# Mutating a nanobody against Tse2

The nanobody in this study covers a mostly loop-built surface on a Tse2 ADP-ribosyltransferase toxin domain-containing protein from Gammaproteobacteria. Two loop segments and a neighbouring stretch of helix and strand offer hydrophobic side chains, exposed backbone and a few charges.

Target sequence: MREKTLYILAEDLYRMGNSSSSRLANVRRSDINTREIGETDFIVADNNGVSVFTKEGLDECPLTGWVWELKAGTILPAGLTIVKRGSKGHHMIVPAENMPLAKYISLLESVAMFCEKQYMKRA

Starting nanobody: QVQLVETGGGLVQPGGSLRLSCTASGFTESVLASNWVRQAPGKGLEWLSGIFWDDGKTYYVDSVKGRFTISRDNAKNTLYLQMNSLQPDDTAVYFCARVARSPSDKSKVTIYWGQGTQVTVSS

Predicted structure:
């Protein structure tokens, strides 16, 4: 029974973090749009979220830090999808629909469990 | 050409255990990962656990950690899910899912699904 909401990484993707964390669930408020519904903040599903990069995109990045890998074949939990951005190798893991911001962060925490620390990238 | 067949489902009382098996046959593609996913009545798909084929690392959703154990037997081409301390909320159809690269286009991955096996936890 194939459901259309499960997305699979087709290639290895990378996140810059620190020595102890991929920081995948560290969502910057300036990167997203939110709406308050009742007393709950919702993230808007407008293709904004957290960035991940292909190896090629990462190699063009001037930033330094610890590189963390999400391997091809990783299945994203329901509620998350991935979109390509304009710059080479830039992808974003985004909510598939409006949801509470806390839920989006919790889903990202589950994806972060697949991240494996690789090496320290120097500029 | 990959065929996945789940067995081991059934009716069990709360607190009980079941072991699910998923046997693969006809496989010629490069396997990246194998997974267990369930679908409870009226709900979407829930990813539960996965194992990457290259290094054998295992991953679990928090709700099943400590209760469920994924394992494999490469000689029998079989994936297992040991489920302990089952509760009524675990009632669902359980699917195995194999993620493999397409032999004709390595930029693509395909998810292969079994038919599912029903697990019912009820007194």
């Amino acid at each position: 029974m194939r459901e259309k909401t499960l997305y699979i990484l087709a290639e290895d993707l990378y996140r810059m973090g620190n020595s102890s964390s991929s920081r995948l669930a560290n969502v910057r408020r300036s990167d997203i749009n939110t709406r308050e519904i009742g007393e709950t903040d919702f993230i808007v599903a407008d293709n904004n979220g957290v960035s991940v990069f292909t190896k090629e995109g990462l190699d063009e990045c001037p930033l330094t830090g610890w590189v963390w890998e999400l391997k091809a074949g990783t299945i994203l939990p329901a509620g998350l999808t991935i979109v390509k951005r304009g710059s080479k190798g830039h992808h974003m893991i985004v909510p598939a629909e409006n949801m509470p911001l806390a839920k989006y962060i919790s889903l990202l925490e589950s994806v972060a469990m697949f991240c494996e620390k690789q090496y320290m990238k120097r500029a | 050409q990959v065929q996945l067949v789940e067995t081991g489902g059934g009716l069990v009382q709360p607190g009980g255990s079941l072991r699910l098996s998923c046997t693969a046959s006809g496989f010629t593609e490069s396997v990246l990962a194998s997974n267990w996913v369930r679908q409870a009545p009226g709900k979407g798909l829930e990813w539960l656990s996965g194992i990457f084929w290259d290094d054998g690392k295992t991953y679990y959703v928090d709700s099943v950690k400590g209760r469920f154990t994924i394992s494999r037997d490469n000689a029998k081409n079989t994936l297992y899910l040991q489920m302990n301390s089952l509760q009524p909320d675990d009632t669902a159809v359980y699917f195995c899912a194999r993620v493999a690269r397409s032999p004709s286009d390595k930029s693509k991955v395909t998810i292969y699904w079994g038919q599912g096996t029903q697990v019912t936890v009820s007194s």

All structures and binding effects here are computed, not measured. Residues are numbered sequentially along each chain, without an antibody numbering scheme. Every mutation is in the nanobody, and each mutant is compared with the template, the best design so far.

## Alanine 33 to threonine

Is binding preserved, improved or reduced by changing alanine 33 to threonine? Improved, the prediction says, and this mutant becomes the template. In the binder's CDR1 loop, Ala33 only grazes the target's Gly73, whereas threonine rests against it and hydrogen-bonds to its backbone. Glycine leaves its backbone accessible, which probably suits a small polar partner.

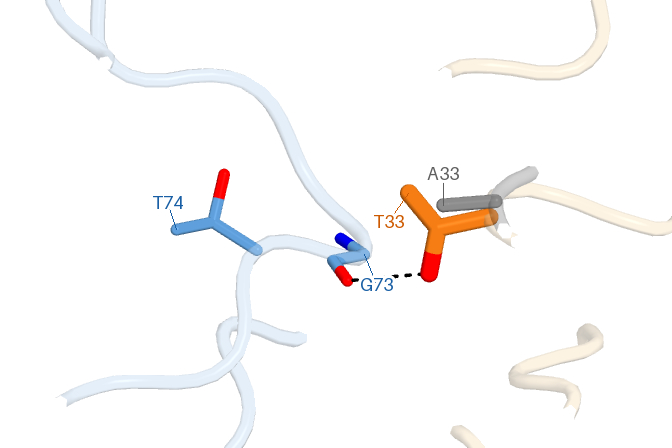
Alanine 33 (gray) to threonine (orange), with the target's Gly73 and Thr74 (blue). Here and below, any dashes link polar atoms that lie close in one sampled model; a bond that most other predictions lack is treated as absent in the text.

## Aspartate 55 to phenylalanine, tyrosine 59 to lysine, arginine 101 to methionine

Are these three mutations likely to strengthen binding? No, predicted binding is far weaker. In the template, Asp55 forms a salt bridge with target Lys71, Tyr59 meets target Met113, Phe114 and Glu116, and Arg101 hydrogen-bonds to the backbone of target Ala10. The mutant cannot be placed reliably, so its contacts are unknown and no single mutation can be blamed.

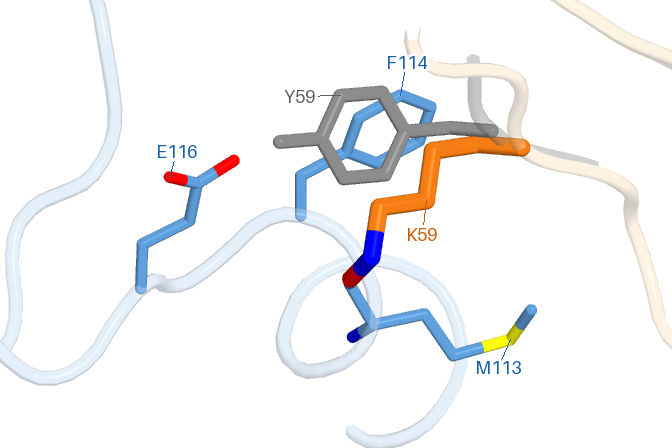
Tyrosine 59 to lysine, with target Met113, Phe114 and Glu116.

## Lysine 106 to proline, isoleucine 111 to leucine

Does this CDR3 pair strengthen or weaken the complex? It is predicted to do neither, so the template stays. Position 106 has no lasting target contact before or after, and Leu111 lies against the target's Ile8 just as isoleucine does.

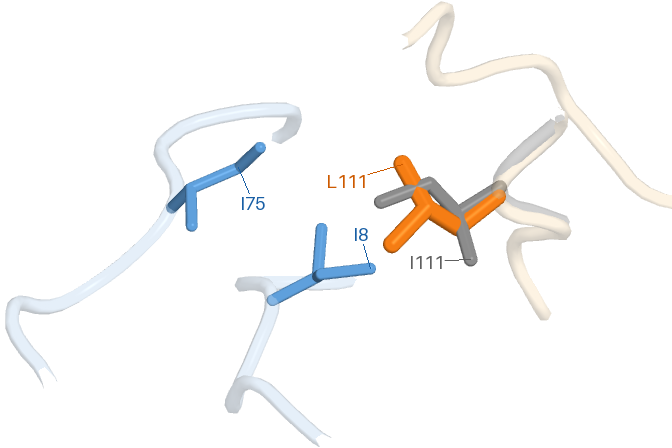
Isoleucine 111 to leucine, with target Ile8 and Ile75.

## Leucine 32 to isoleucine

What does leucine 32 to isoleucine do to binding? It greatly impairs predicted binding. Leu32 in CDR1 sits against the target's Ala72 and Gly73, but isoleucine keeps only Gly73. The side chains are the same size and branch differently, suggesting that shape matters here.

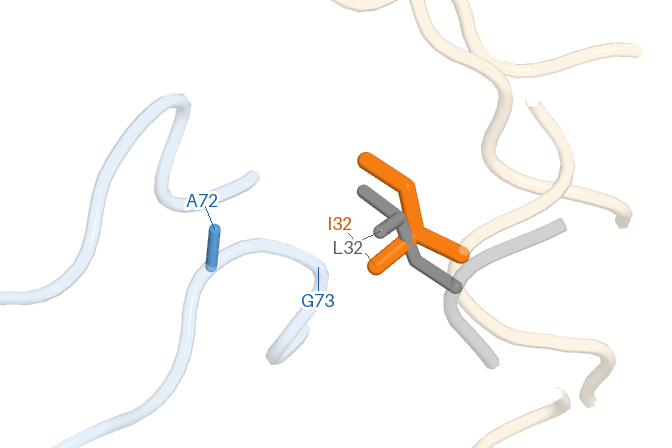
Leucine 32 to isoleucine, with target Ala72 and Gly73.

## Leucine 32 to asparagine

Is the binder improved by leucine 32 to asparagine? It appears not; computed binding worsens sharply. No trustworthy arrangement of the complex emerges. A polar amide may be a poor substitute for leucine's hydrophobic fit against target Ala72 and Gly73.

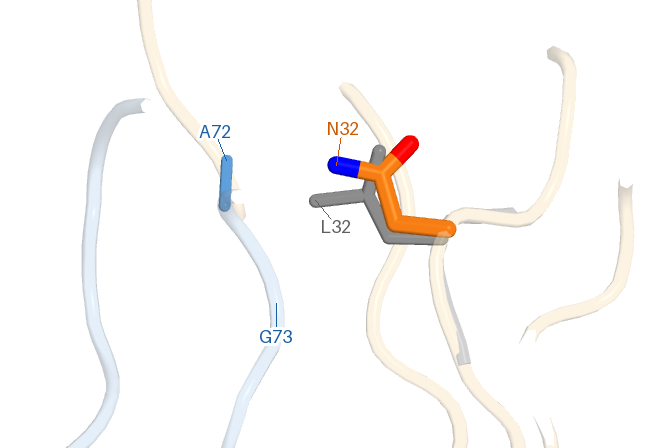
Leucine 32 to asparagine, with target Ala72 and Gly73.

## Aspartate 54 to tyrosine, arginine 101 to lysine

Is binding preserved, improved or reduced following these two mutations? Reduced, according to the prediction. In CDR2, Asp54 forms a salt bridge with target Lys71, while the uncharged tyrosine finds no stable partner. In CDR3, lysine merely brushes target Ala10, losing arginine's hydrogen bond to its backbone. Either loss could contribute.

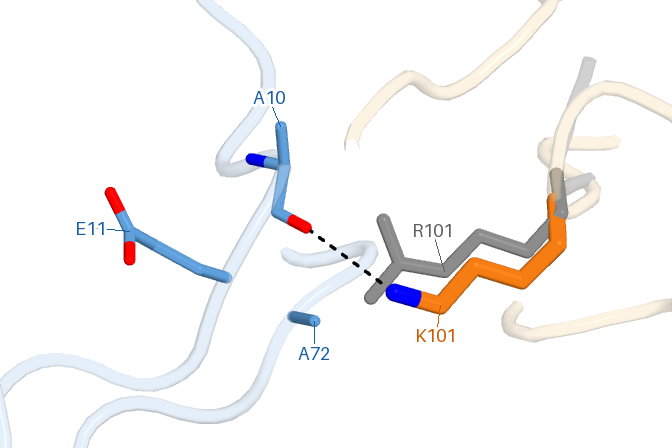
Arginine 101 to lysine, with target Ala10, Glu11 and Ala72.

## Phenylalanine 52 to arginine, lysine 108 to threonine, valine 109 to proline

Is this trio likely to strengthen binding? No, it is expected to weaken it greatly. Arg52 in CDR2 keeps phenylalanine's contact with target Lys71 and adds a salt bridge to target Glu116, but the binder's Asp55 loses its bridge to Lys71. A positive charge beside that lysine may be unwelcome. The CDR3 mutations leave their contacts with target Ile8 and Ala10 unchanged, though they could still share the blame.

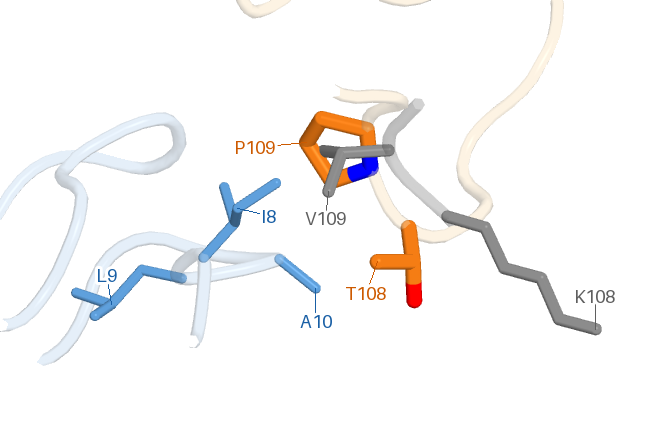
Valine 109 to proline and lysine 108 to threonine, with target Ile8, Leu9 and Ala10.

## Asparagine 35 to tryptophan, tyrosine 59 to histidine

Do these mutations strengthen or weaken the complex? They weaken the modelled complex severely. Asn35 in CDR1 touches target Ile75, and tryptophan also reaches Leu6 and Ile8. Its bulk may displace neighbours: the binder's Thr33 loses its hydrogen bond, while Leu32 and Val99 come away from target Gly73 and Ile75, respectively. In CDR2, His59 keeps target Phe114 but gives up tyrosine's contact with Met113 and hydrogen bond to Glu116.

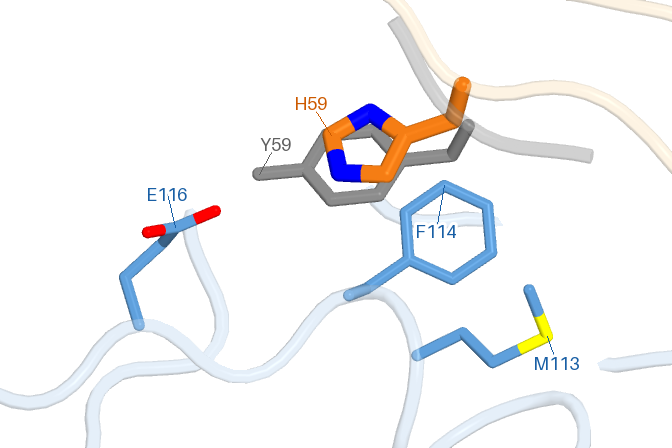
Tyrosine 59 to histidine, with target Met113, Phe114 and Glu116.

## Leucine 32 to tyrosine

How does binding fare with leucine 32 to tyrosine? It is predicted to be badly impaired. Tyrosine retains target Ala72 and Gly73, reaches Lys71 and hydrogen-bonds to Thr74, yet the binder's Arg101 loses its bond to target Ala10. The larger ring may shift the binder's seating. Together with isoleucine and asparagine, it points to a site that suits leucine's particular shape.

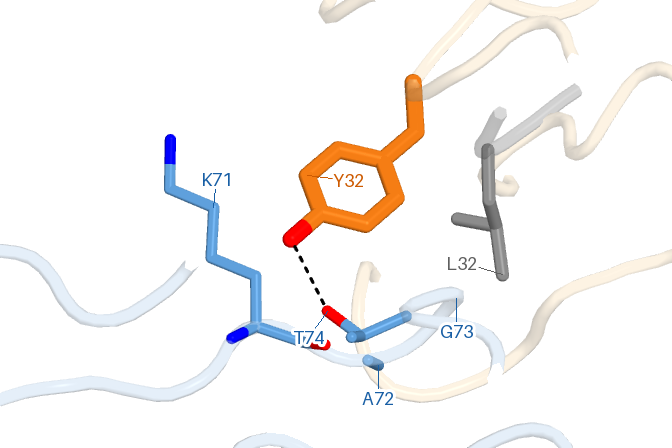
Leucine 32 to tyrosine, with target Lys71, Ala72, Gly73 and Thr74.

## Isoleucine 111 to leucine

Is the binder improved by isoleucine 111 to leucine alone? It appears not; predicted binding is about the same, and the template stays. Both side chains lean on target Ile8, so this hydrophobic contact seems tolerant of different branching.

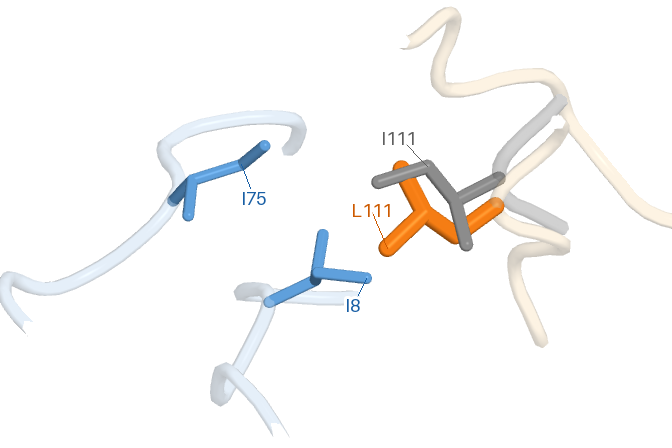
Isoleucine 111 to leucine, with target Ile8 and Ile75.

## Asparagine 35 to methionine, tyrosine 59 to phenylalanine

Is binding preserved, improved or reduced by this pair? Greatly reduced, in the prediction. Phe59 lacks the hydroxyl that bonds to target Glu116, and it also loses Met113, keeping only Phe114. Met35 still touches target Ile75, but the binder's Val99 no longer does, and its Leu45 parts from target Leu6. The missing hydroxyl, the longer side chain at 35, or both may be responsible.

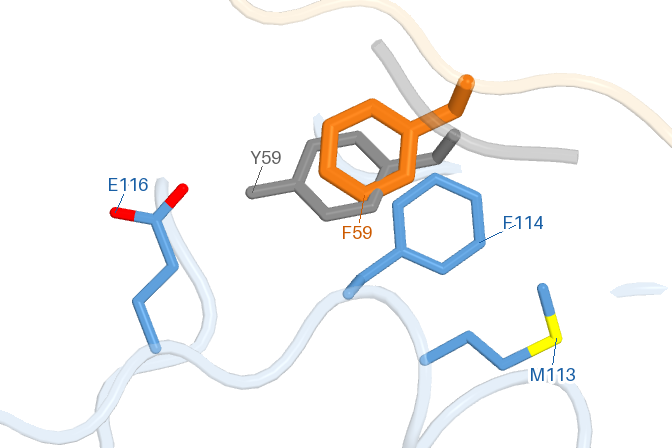
Tyrosine 59 to phenylalanine, with target Met113, Phe114 and Glu116.

## Threonine 33 to alanine, threonine 58 to alanine, proline 103 to arginine

Are these mutations likely to strengthen binding? No, computed binding falls steeply. Returning to Ala33 removes the hydrogen bond and close fit with target Gly73. Positions 58 in CDR2 and 103 in CDR3 have no consistent target contact in either form. The reversal at 33 is therefore the natural suspect, although indirect effects from the others remain possible.

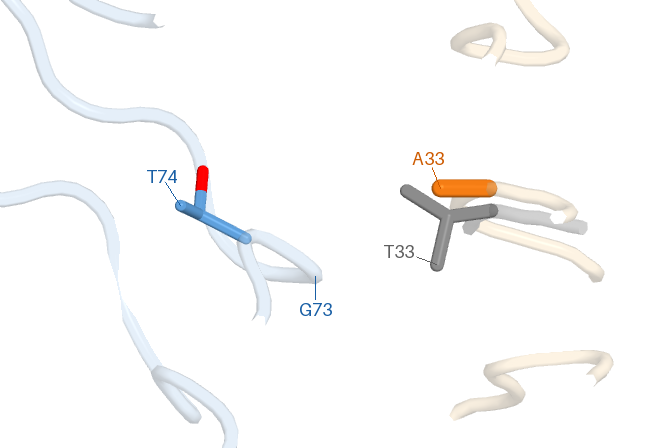
Threonine 33 to alanine, with target Gly73 and Thr74.

## Aspartate 54 to tryptophan, tyrosine 59 to histidine, serine 107 to asparagine

Does this combination strengthen or weaken the complex? It is predicted to weaken it greatly. Trp54 lies against target Lys71 but cannot replace aspartate's salt bridge, and the bridge from binder Asp55 disappears too. His59 again keeps target Phe114 while losing Met113 and Glu116. Position 107 in CDR3 only skims target Ala10 either way, so the CDR2 losses seem the likelier cause.

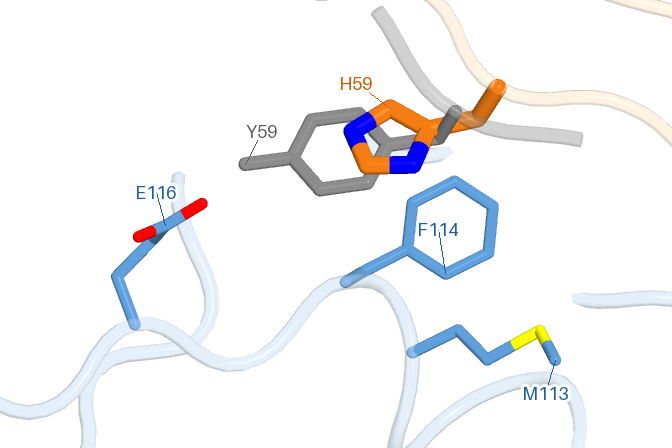
Tyrosine 59 to histidine, with target Met113, Phe114 and Glu116.

## Threonine 58 to isoleucine, alanine 100 to serine, isoleucine 111 to leucine

What do these three mutations do to binding? They improve predicted binding, and all enter the template. Neither position 58 nor position 100 in CDR3 steadily engages the target before or after, and Leu111, neutral on its own, keeps the contact with target Ile8. Elsewhere, the binder's Trp47 gains target Met113 and its Phe52 gains target Thr74. The loops may settle differently, but the mutated residues' own contacts do not explain the gain.

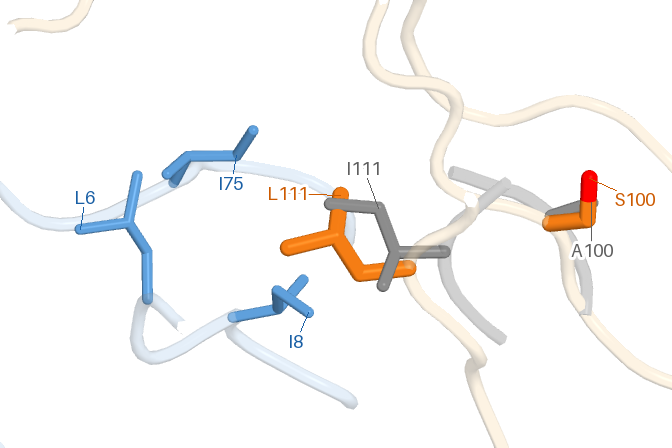
Isoleucine 111 to leucine and alanine 100 to serine, with target Leu6, Ile8 and Ile75.

## Serine 102 to aspartate, proline 103 to arginine

Is the binder improved by this CDR3 pair? It appears so: predicted binding strengthens, and both mutations are kept. Neither position holds a target contact before or after, but the binder's Leu111 now also reaches target Leu6. A change in loop shape is a plausible cause, with neither mutation separately credited.

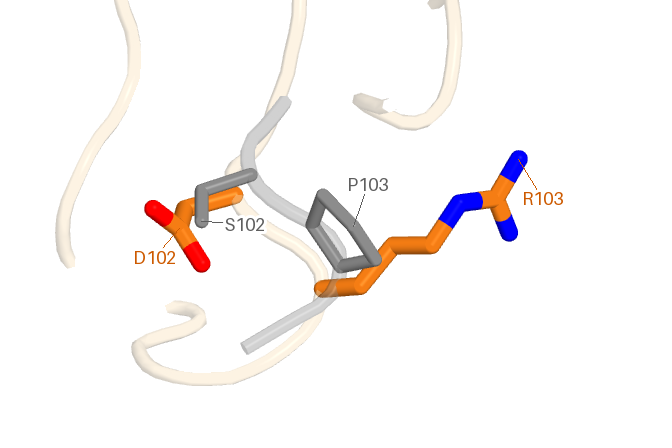
Serine 102 to aspartate and proline 103 to arginine, with no target residue near enough to show.

## The resulting nanobody

That last mutant is the best overall, and is predicted to bind far better than the starting nanobody. Its new residues are Thr33, Ile58, Ser100, Asp102, Arg103 and Leu111, and its interface is modelled with confidence.

Final sequence: QVQLVETGGGLVQPGGSLRLSCTASGFTESVLTSNWVRQAPGKGLEWLSGIFWDDGKIYYVDSVKGRFTISRDNAKNTLYLQMNSLQPDDTAVYFCARVSRDRSDKSKVTLYWGQGTQVTVSS

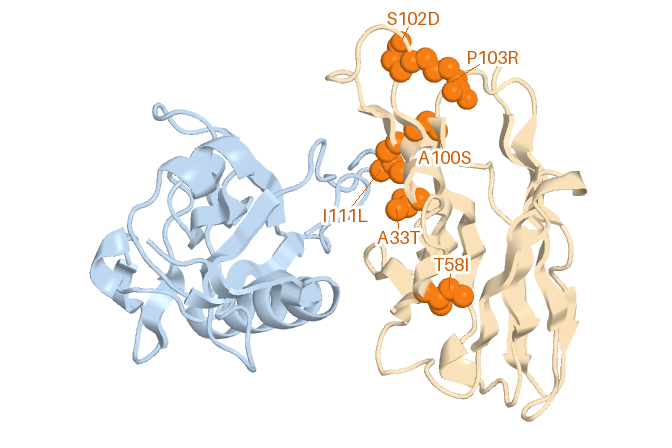
The final complex, with the target pale blue, the binder pale orange and the mutated side chains as orange spheres.

## What this target wants from a binder

Against the target loop from Lys71 to Ile75, the predictions favor a precise fit: leucine at binder position 32, and threonine at 33 to hydrogen-bond with the backbone of target Gly73. These preferences have the clearest support, since single mutations isolate them.

Combined mutations suggest keeping the binder's compact Asn35 beside target Ile75, and its aromatic Phe52 and acidic Asp54 and Asp55 around target Lys71. They also favor binder Tyr59, whose ring meets target Met113 and Phe114 while its hydroxyl reaches Glu116, and binder Arg101 for the backbone of target Ala10.

The target's Leu6 and Ile8 are covered by hydrophobic binder residues: Val99, Val109 and Leu111 in CDR3, and Val37, Leu45 and Trp113 in the framework. Nearby loop positions without direct contacts are worth varying, since they feature in two of the predicted gains.

The predictions argue against reshaping Leu32, enlarging Asn35, or trading the binder's salt bridges and hydrogen bonds for bulk. On this surface, a side chain that touches more of the target can still belong to a much poorer design.